# Substitutions in a minibinder against a bacterial phospholipid-binding protein

Our target was a bacterial phospholipid-binding protein.

Target sequence: MALVLKSGAFVHGNPIPRRFSCEGEDLSPPLQWSDLPEGTESLVLIVDDPDAPDPAAPRMVWDHWILYNIPPSCSGLDAGAARGGLPEGVGEGVNSWGRTGYGGPCPPIGRHRYFHRLYALDTRLPDGLGQPTKDELLLAMDDHILAHAELVGTYDKSDPNDPG

Starting minibinder: DEDEDLSEDERAERFYRRLERELGDTSVSREFFKKNPAVLRLLIALPRYLQEEFVKEYKKYLREGLTPEEILRNIRIPV

Folding the sequences together gives this model.
């Protein structure tokens, strides 16, 4: 069975509720996962937006949330976990704001896609990794990835008819 | 004709000139953005009217005594 990543707050391909965005409480979304491969020793979560600043003319990928060494006994994260609800031993990477933590969707133009990617690794990453960038983390993960899953939410600040 | 033909350095310098026009001394802001290149790269990729809106908000918060780091938590870089 393939690794599964879901949210209780939105379905893959659908809008992320306002409470998880800059227009609301800016809380990290609730996430749940299952079907970890045998031999999983840690998980990595990377949330990024490839549509910045405009999906019609994207110029960069913006990293919103980076976690590593999530224990395999963990099956999810509650809403707002980025604010002190992370399991013990979880490492945090530096997002594109230059800090650890979660920043919610706040797209300047159009409807952006926010990719939540979960990776199952056959090892824990060393504590000396500290607070890596996404690229540093991806390099450290190389040759250790057993499986990955993807959950995409969308957000558009200018759409008054978006479901909340 | 437009910013899309400029190098990133030329776009950054135009952004800093907008910032200097509004603030005068930009030395603290330039130091901050050099340490946070993704933030600068995003800002200079925005259309001019959004860059101008950012500079107005940034100026407001600087005058209230916030550091660039504090301001960027409050303004929410549009992503």
């Amino acid at each position: 069975m393939a690794l599964v990543l879901k949210s209780g707050a939105f379905v893959h391909g659908n809008p992320i509720p306002r409470r998880f965005s800059c227009e609301g409480e800016d809380l990290s979304p609730p996430l749940q996962w299952s079907d970890l491969p045998e031999g999983t020793e840690s998980l990595v979560l990377i949330v990024d937006d490839p549509d910045a600043p405009d999906p019609a003319a994207p110029r960069m990928v913006w990293d919103h949330w980076i976690l590593y060494n999530i224990p395999p006994s963990c099956s999810g994260l509650d809403a707002g976990a980025a604010r002190g609800g992370l399991p013990e031993g979880v490492g945090e990477g530096v997002n594109s704001w230059g800090r650890t933590g979660y920043g919610g969707p706040c797209p300047p133009i159009g409807r952006h896609r926010y990719f939540h990617r979960l990776y199952a690794l056959d090892t824990r990453l060393p504590d000396g990794l500290g607070q890596p960038t996404k690229d540093e983390l991806l390099l450290a993960m190389d040759d250790h990835i057993l499986a990955h899953a993807e959950l995409v939410g969308t957000y558009d600040k200018s759409d008054p008819n978006d479901p909340g | 004709d437009e910013d899309e033909d400029l190098s990133e350095d030329e776009r950054a310098e135009r952004f800093y000139r907008r910032l200097e026009r509004e603030l005068g001394d930009t030395s603290v802001s330039r130091e901050f953005f050099k340490k946070n290149p993704a933030v600068l790269r995003l800002l200079i990729a925005l259309p001019r009217y959004l860059q101008e809106e950012f500079v107005k908000e940034y100026k407001k918060y600087l005058r209230e005594g916030l550091t660039p780091e504090e301001i960027l938590r409050n303004i929410r870089i549009p992503v």

Every structure and binding effect described here was computed, and none was measured.

## A38F

We began in the binder's third helix, where A38 rested against the target's S96. The A38F form was predicted to grip the target less tightly. The phenylalanine reached the target's M60 and W62 but left S96, and the binder's R76 gained a hydrogen bond to the backbone of target G104. Despite these new contacts, the ring may have been too bulky for the spot. The starting sequence remained our working design.

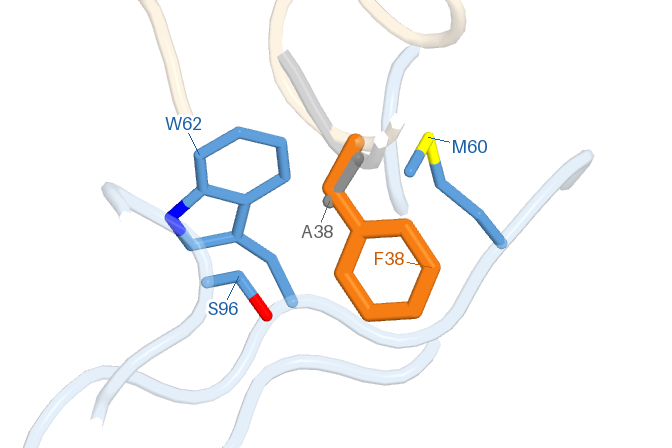
A38F beside target M60, W62 and S96, with the old side chain in gray, the new one in orange and target residues in blue. Only one of the repeated predictions is pictured each time, with dashes for its possible hydrogen bonds; some don't hold up in repeat predictions, and the text doesn't count them.

## E64A

E64, in the binder's fourth helix, had no lasting contact with the target. Once E64A was introduced, the modelled binder became neither tighter nor weaker. The alanine stayed clear of the target too, so this charge probably mattered little to recognition. We kept the glutamate.

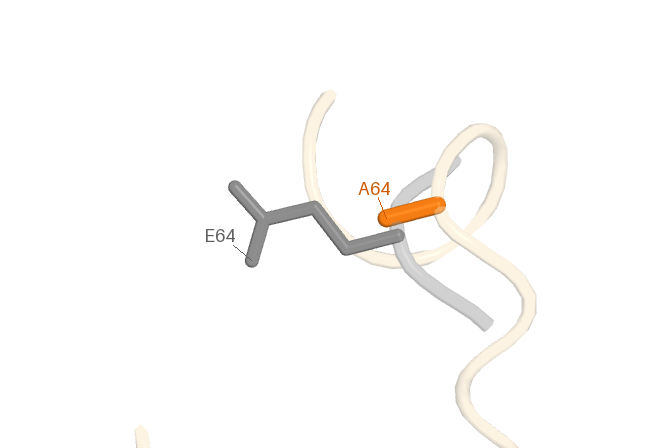
E64A, with no target residue near enough to be drawn.

## P78R

In the binder's C-terminal loop, P78 lay against the target's P108. Introducing P78R decreased the predicted affinity. The arginine still met P108 and also touched target C106, but it brought a positive charge near the target's K157. Meanwhile, the binder's R41 lost its hydrogen bond to the backbone of target R59. Repulsion, or the loss of proline's rigidity, could explain the setback, and P78 stayed.

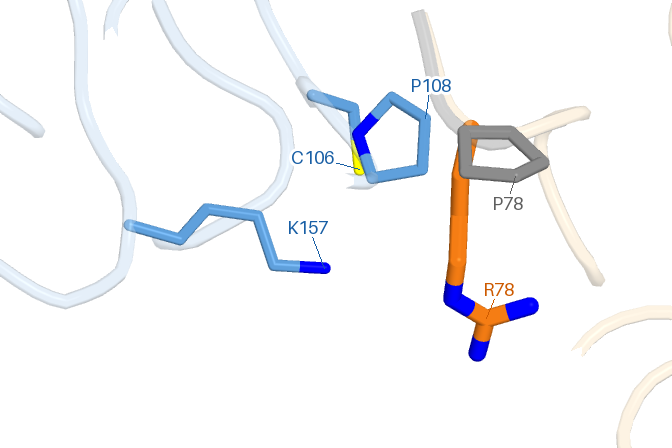
P78R with target C106, P108 and K157.

## L42R

Back in the third helix, the binder's L42 nestled among the target's P53, M60 and W62. The L42R form was predicted to hold the target far less tightly. No reliable bound arrangement emerged, so we had no new contacts to inspect. A long, charged side chain was presumably a poor match for this nonpolar patch, since burying a charge means stripping away its water. The leucine stayed.

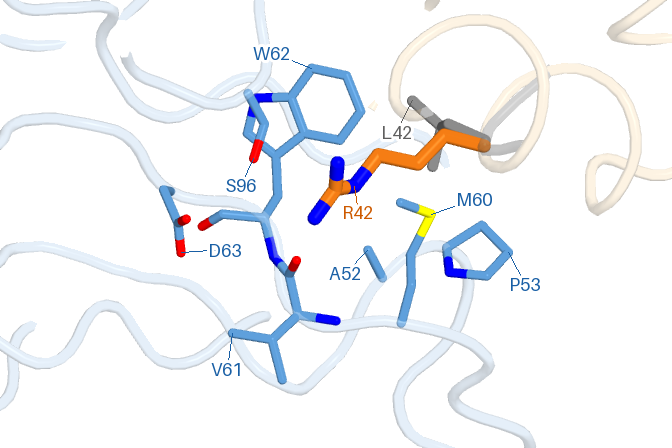
L42R, laid onto the earlier design's pose, among target A52, P53, M60, V61, W62, D63 and S96.

## F32E/I71A

This variant paired F32E in the binder's second helix with I71A in its fifth. Neither original residue touched the target consistently. Once both were introduced, the binder became tighter in the prediction. The new residues made no steady contact either, but the binder's R76 now leaned on target C106 and hydrogen-bonded to the backbone of G104. The effect may have been indirect, through the way the binder presented its C-terminal loop, and this variant alone could not separate the substitutions. It became the working design.

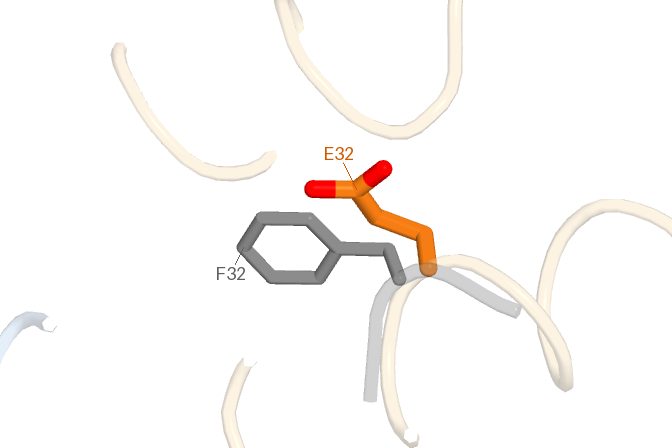
F32E, with no target residue within drawing range.

## A38P/L42N

Here both substitutions fell in the binder's third helix, where A38 touched target S96 and L42 met P53, M60 and W62. Introducing A38P/L42N sharply decreased the computed affinity.

The binder settled into a different pose. Its proline made no lasting contact, while the asparagine touched target W62 and hydrogen-bonded to the backbone of S96. The binder's R41 let go of target R59 and M60, although its D1 formed a salt bridge with R59. Proline can disturb a helix, and asparagine covers a nonpolar surface poorly, so either could have contributed. We took neither forward.

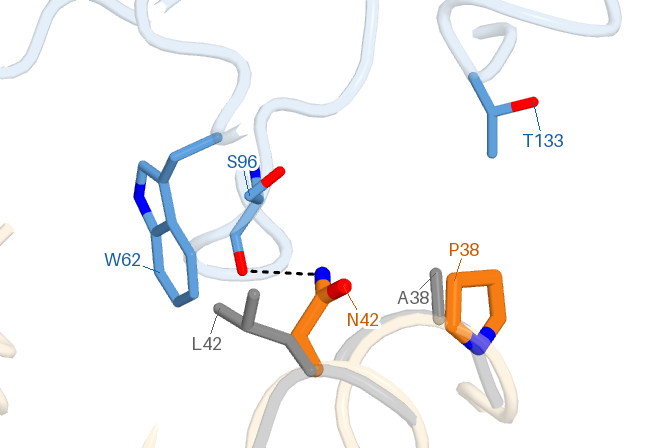
A38P/L42N with target W62, S96 and T133, the old binder laid onto the new pose.

## R11H/R41K

R11, in the binder's first helix, sat near the like charge of target R59. The binder's R41, in the third helix, hydrogen-bonded to the backbone of R59 and lay along M60. The R11H/R41K form was expected to grip the target about as tightly as the working design. The histidine had no steady contact, and the lysine kept M60 without the hydrogen bond. Perhaps relief from repulsion offset the lost bond, or perhaps neither mattered much. Both arginines stayed.

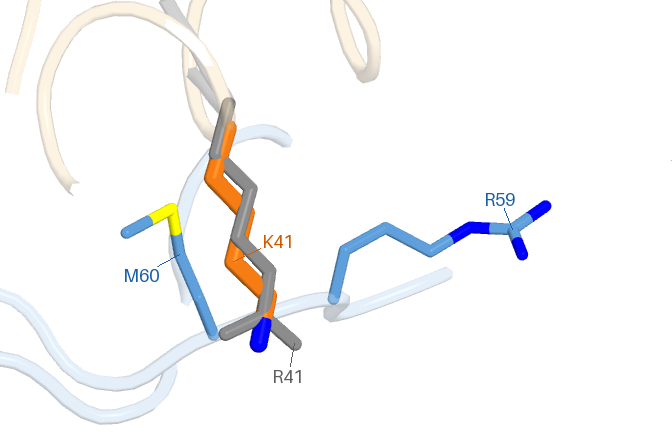
R41K next to target R59 and M60.

## E32F

This variant restored the binder's original phenylalanine in place of E32, which made no regular contact with the target. With E32F introduced, the binder was predicted to be neither tighter nor weaker. The phenylalanine also stayed off the interface. Because I71A was now the only difference from the start, we could infer that it accounted for most of the earlier gain, though direct contacts did not explain how. The working design kept E32 and A71.

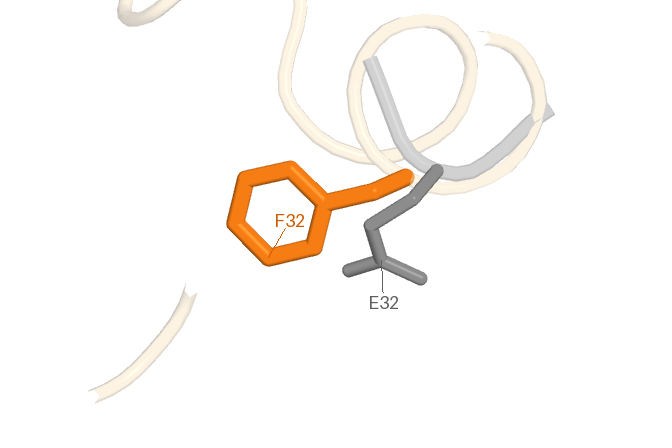
E32F, with no target residue close enough to appear.

## L42N

Next came L42N by itself, replacing the binder leucine that sat against target P53, M60 and W62. Introducing it greatly decreased the predicted affinity. Again the pose moved, and again the asparagine touched W62 and bonded to the backbone of target S96. The binder's A38 lost S96, and its R41 lost target R59 and M60.

So L42N needed no help from A38P to produce a large drop. New contacts in the shifted pose apparently could not make up for the leucine's nonpolar fit, and we retained L42.

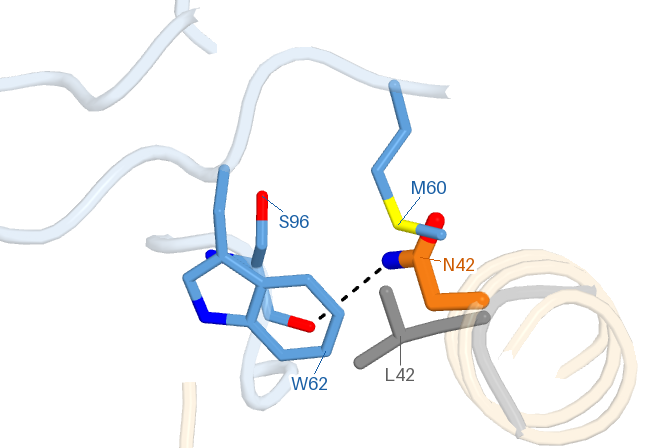
L42N with target M60, W62 and S96, the old binder superimposed on the new pose.

## R76M

In the binder's C-terminal loop, R76 lay against target C22 and C106, formed a salt bridge with D26, and hydrogen-bonded to the backbone of G104. The R76M form gripped the target less tightly in the model. Methionine kept only the C22 contact, and the binder's A38 also slipped off target S96. Poorer packing around C106 may have contributed, but with the polar contacts vanishing at the same time, this variant could not single out a cause. R76 stayed.

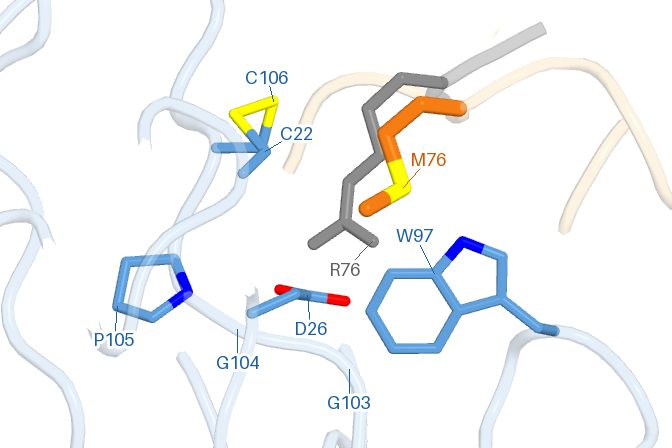
R76M amid target C22, D26, W97, G103, G104, P105 and C106.

## I77S

The binder's next residue, I77, sat against the target's W62 and W97. Once I77S was introduced, the binder became much weaker by prediction. Serine only grazed W97, and the neighboring R76 lost its hold on target G104 and C106. The isoleucine probably both covered the tryptophan rings and steadied the loop, jobs that a small polar side chain would do badly. We kept I77.

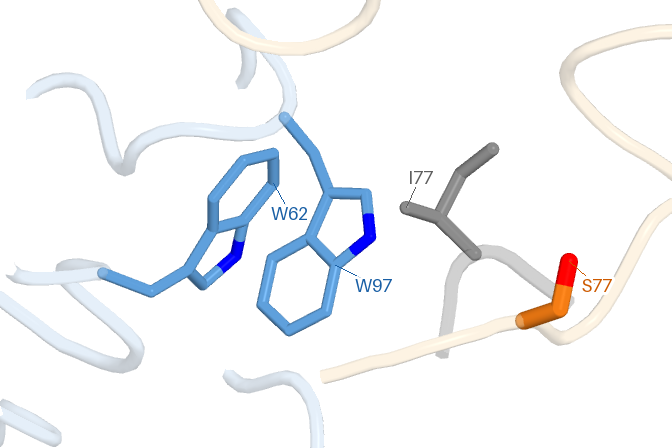
I77S facing target W62 and W97.

## A45L

A45, in the binder's third helix, touched the target's P53 and R59. Introducing A45L increased the predicted affinity. Leucine kept those partners and extended to M60. Elsewhere, the binder's D1 gained a salt bridge with target R59, and the backbone of its V79 gained a hydrogen bond to target H64. The larger nonpolar side chain likely filled space that alanine had left open. This variant, now carrying F32E/A45L/I71A, became the working design.

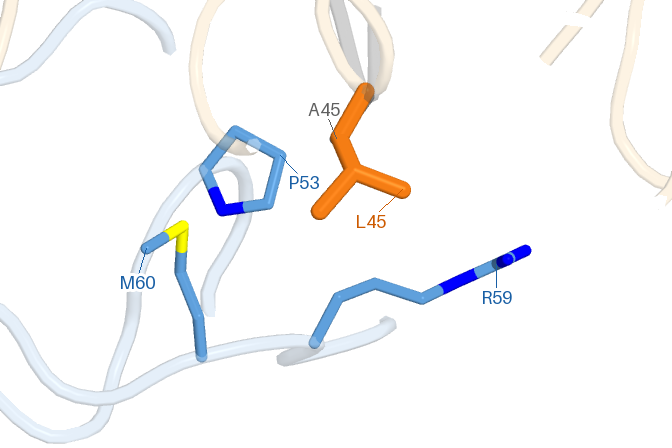
A45L against target P53, R59 and M60.

## T67S

T67 occupied a binder loop and had no persistent contact with the target. The T67S form was predicted to grip just as tightly. Serine made no steady contact either, and removing a methyl group away from the interface probably changed little. We left the threonine in place.

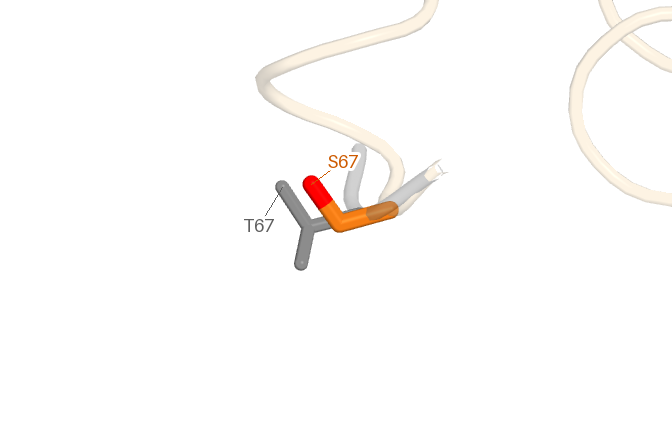
T67S, with no target residue near enough to show.

## L42G/L50F

In the working design, the binder's L42 now contacted target M60 and W62, while L50, in its fourth helix, just brushed target P108. Once L42G/L50F was introduced, the modelled binder became far weaker. Neither new residue held on to the target. The pose shifted, with the binder's R41 moving to target W62 and S96, and its D1 losing the salt bridge to R59.

Glycine removes the side chain and tends to loosen helices, which made L42G the natural suspect, but we could not exclude a part for L50F. Neither was kept.

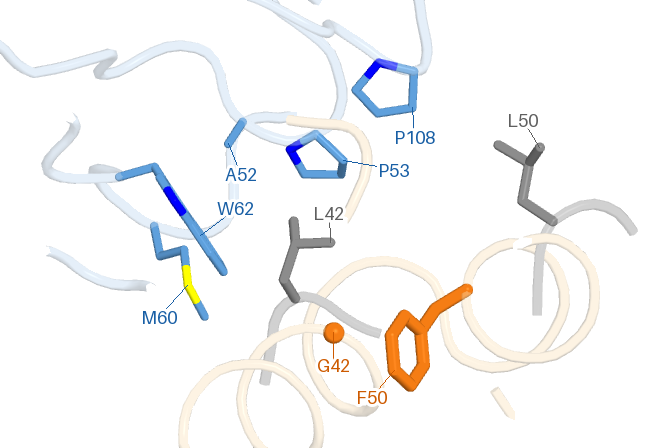
L42G/L50F with target A52, P53, M60, W62 and P108.

## R76I

At this stage, the binder's R76 touched target C22 and C106 and paired with D26. Introducing R76I left the computed affinity essentially unchanged. Isoleucine gave up the salt bridge but stayed against both cysteines, whereas methionine had lost C106. This suggested that packing here mattered more than charge, although the two variants came from different working designs. We stayed with arginine.

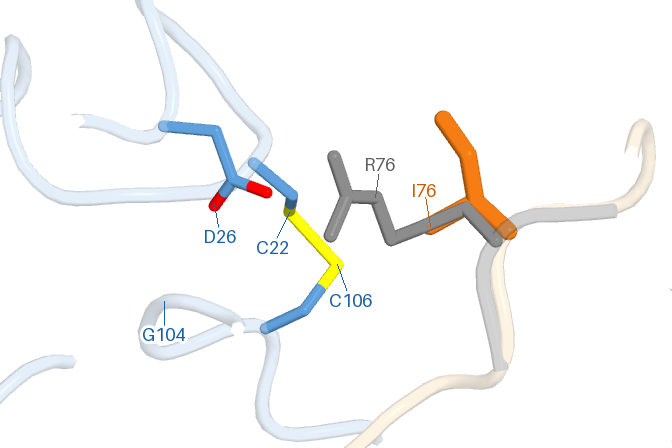
R76I with target C22, D26, G104 and C106.

## A38S/L45I

In the binder's third helix, A38 now touched target W62 and S96, and L45 covered P53, R59 and M60. The A38S/L45I form was predicted to grip the target less tightly. Both new residues kept the same partners, but the binder's D1 lost its salt bridge with target R59, and its R76 left target C106.

Serine is more polar than alanine, and isoleucine branches closer to the backbone than leucine, so either might have subtly changed how the helix sat. We could not divide the effect between them, and kept A38 and L45.

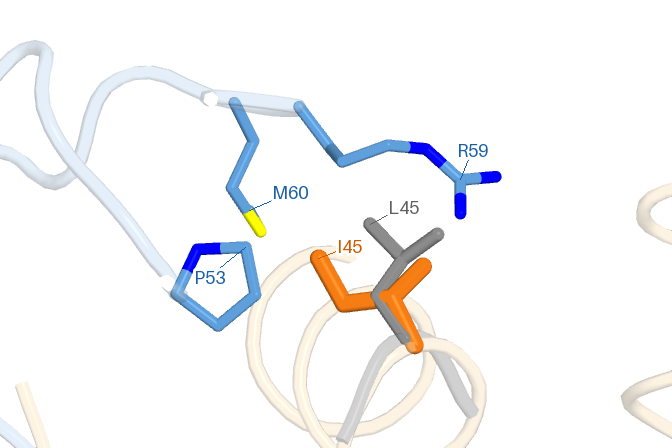
L45I beside target P53, R59 and M60.

## L42F

This variant put an aromatic ring in place of the binder's L42, which lay against target M60 and W62. Once L42F was introduced, the binder became weaker in the prediction. Phenylalanine kept those contacts and spread to target A52, P53 and P108, while the binder's N36 bonded to the backbone of target S96 and W97.

However, the binder's A38 lost target W62, its P78 lost P108, and its V79 lost the hydrogen bond to H64. The ring seemed to suit the chemistry of the patch while displacing other parts of the binder. Leucine stayed.

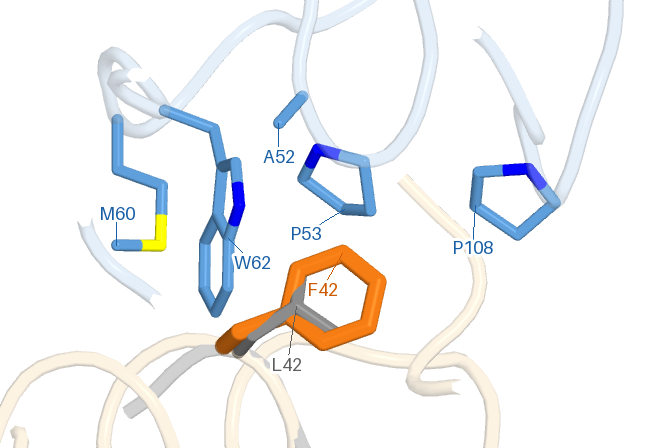
L42F among target A52, P53, M60, W62 and P108.

## The resulting design

The best design overall carried F32E/A45L/I71A. It was predicted to bind far more tightly than the starting sequence, with a confidently modelled interface.

Final sequence: DEDEDLSEDERAERFYRRLERELGDTSVSREEFKKNPAVLRLLILLPRYLQEEFVKEYKKYLREGLTPEEALRNIRIPV

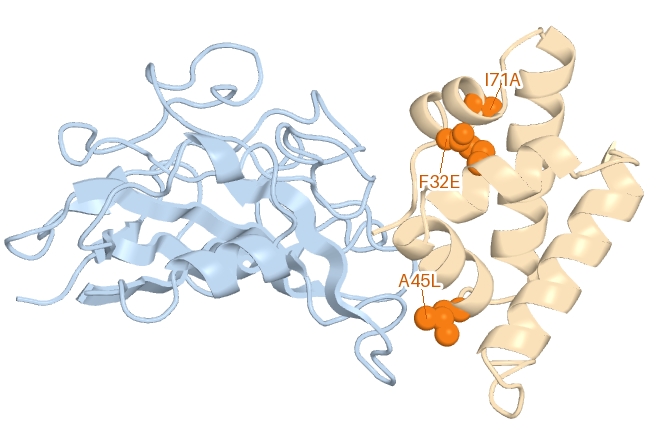
The whole final complex, with the target in pale blue, the binder in pale orange and the side chains that differ from the start as orange spheres.

## What this target wants from a binder

The predictions favored well-fitted nonpolar side chains in two parts of the binder. The first was the third helix, over the target's strand residues M60 and W62 and the nearby P53 and R59. Position 42 preferred leucine to everything tried, with charged or polar replacements faring far worse and phenylalanine plainly worse. Position 45 did better with leucine than alanine, and position 38 preferred a small alanine to phenylalanine.

The second was the C-terminal loop. The predictions favored isoleucine at 77 against the target's W62 and W97, proline at 78 against P108, and arginine or isoleucine at 76, reaching both C22 and C106. The binder's V79 touched target W62, H64 and W97 and used its backbone to bond with H64, C106 and Y114. It was never varied, nor were the binder's L46 and P47, which met target P108 and I109. Away from the interface, alanine at binder position 71 appeared helpful, while the substitutions at 32, 64 and 67 made little difference.

The models argued against polar side chains at binder positions 42 and 77, aromatic bulk at 38 and 42, and arginine at 78 near the target's K157. Extra contacts alone did not bring tighter predicted binding, and the favored designs kept the helix and the loop seated together.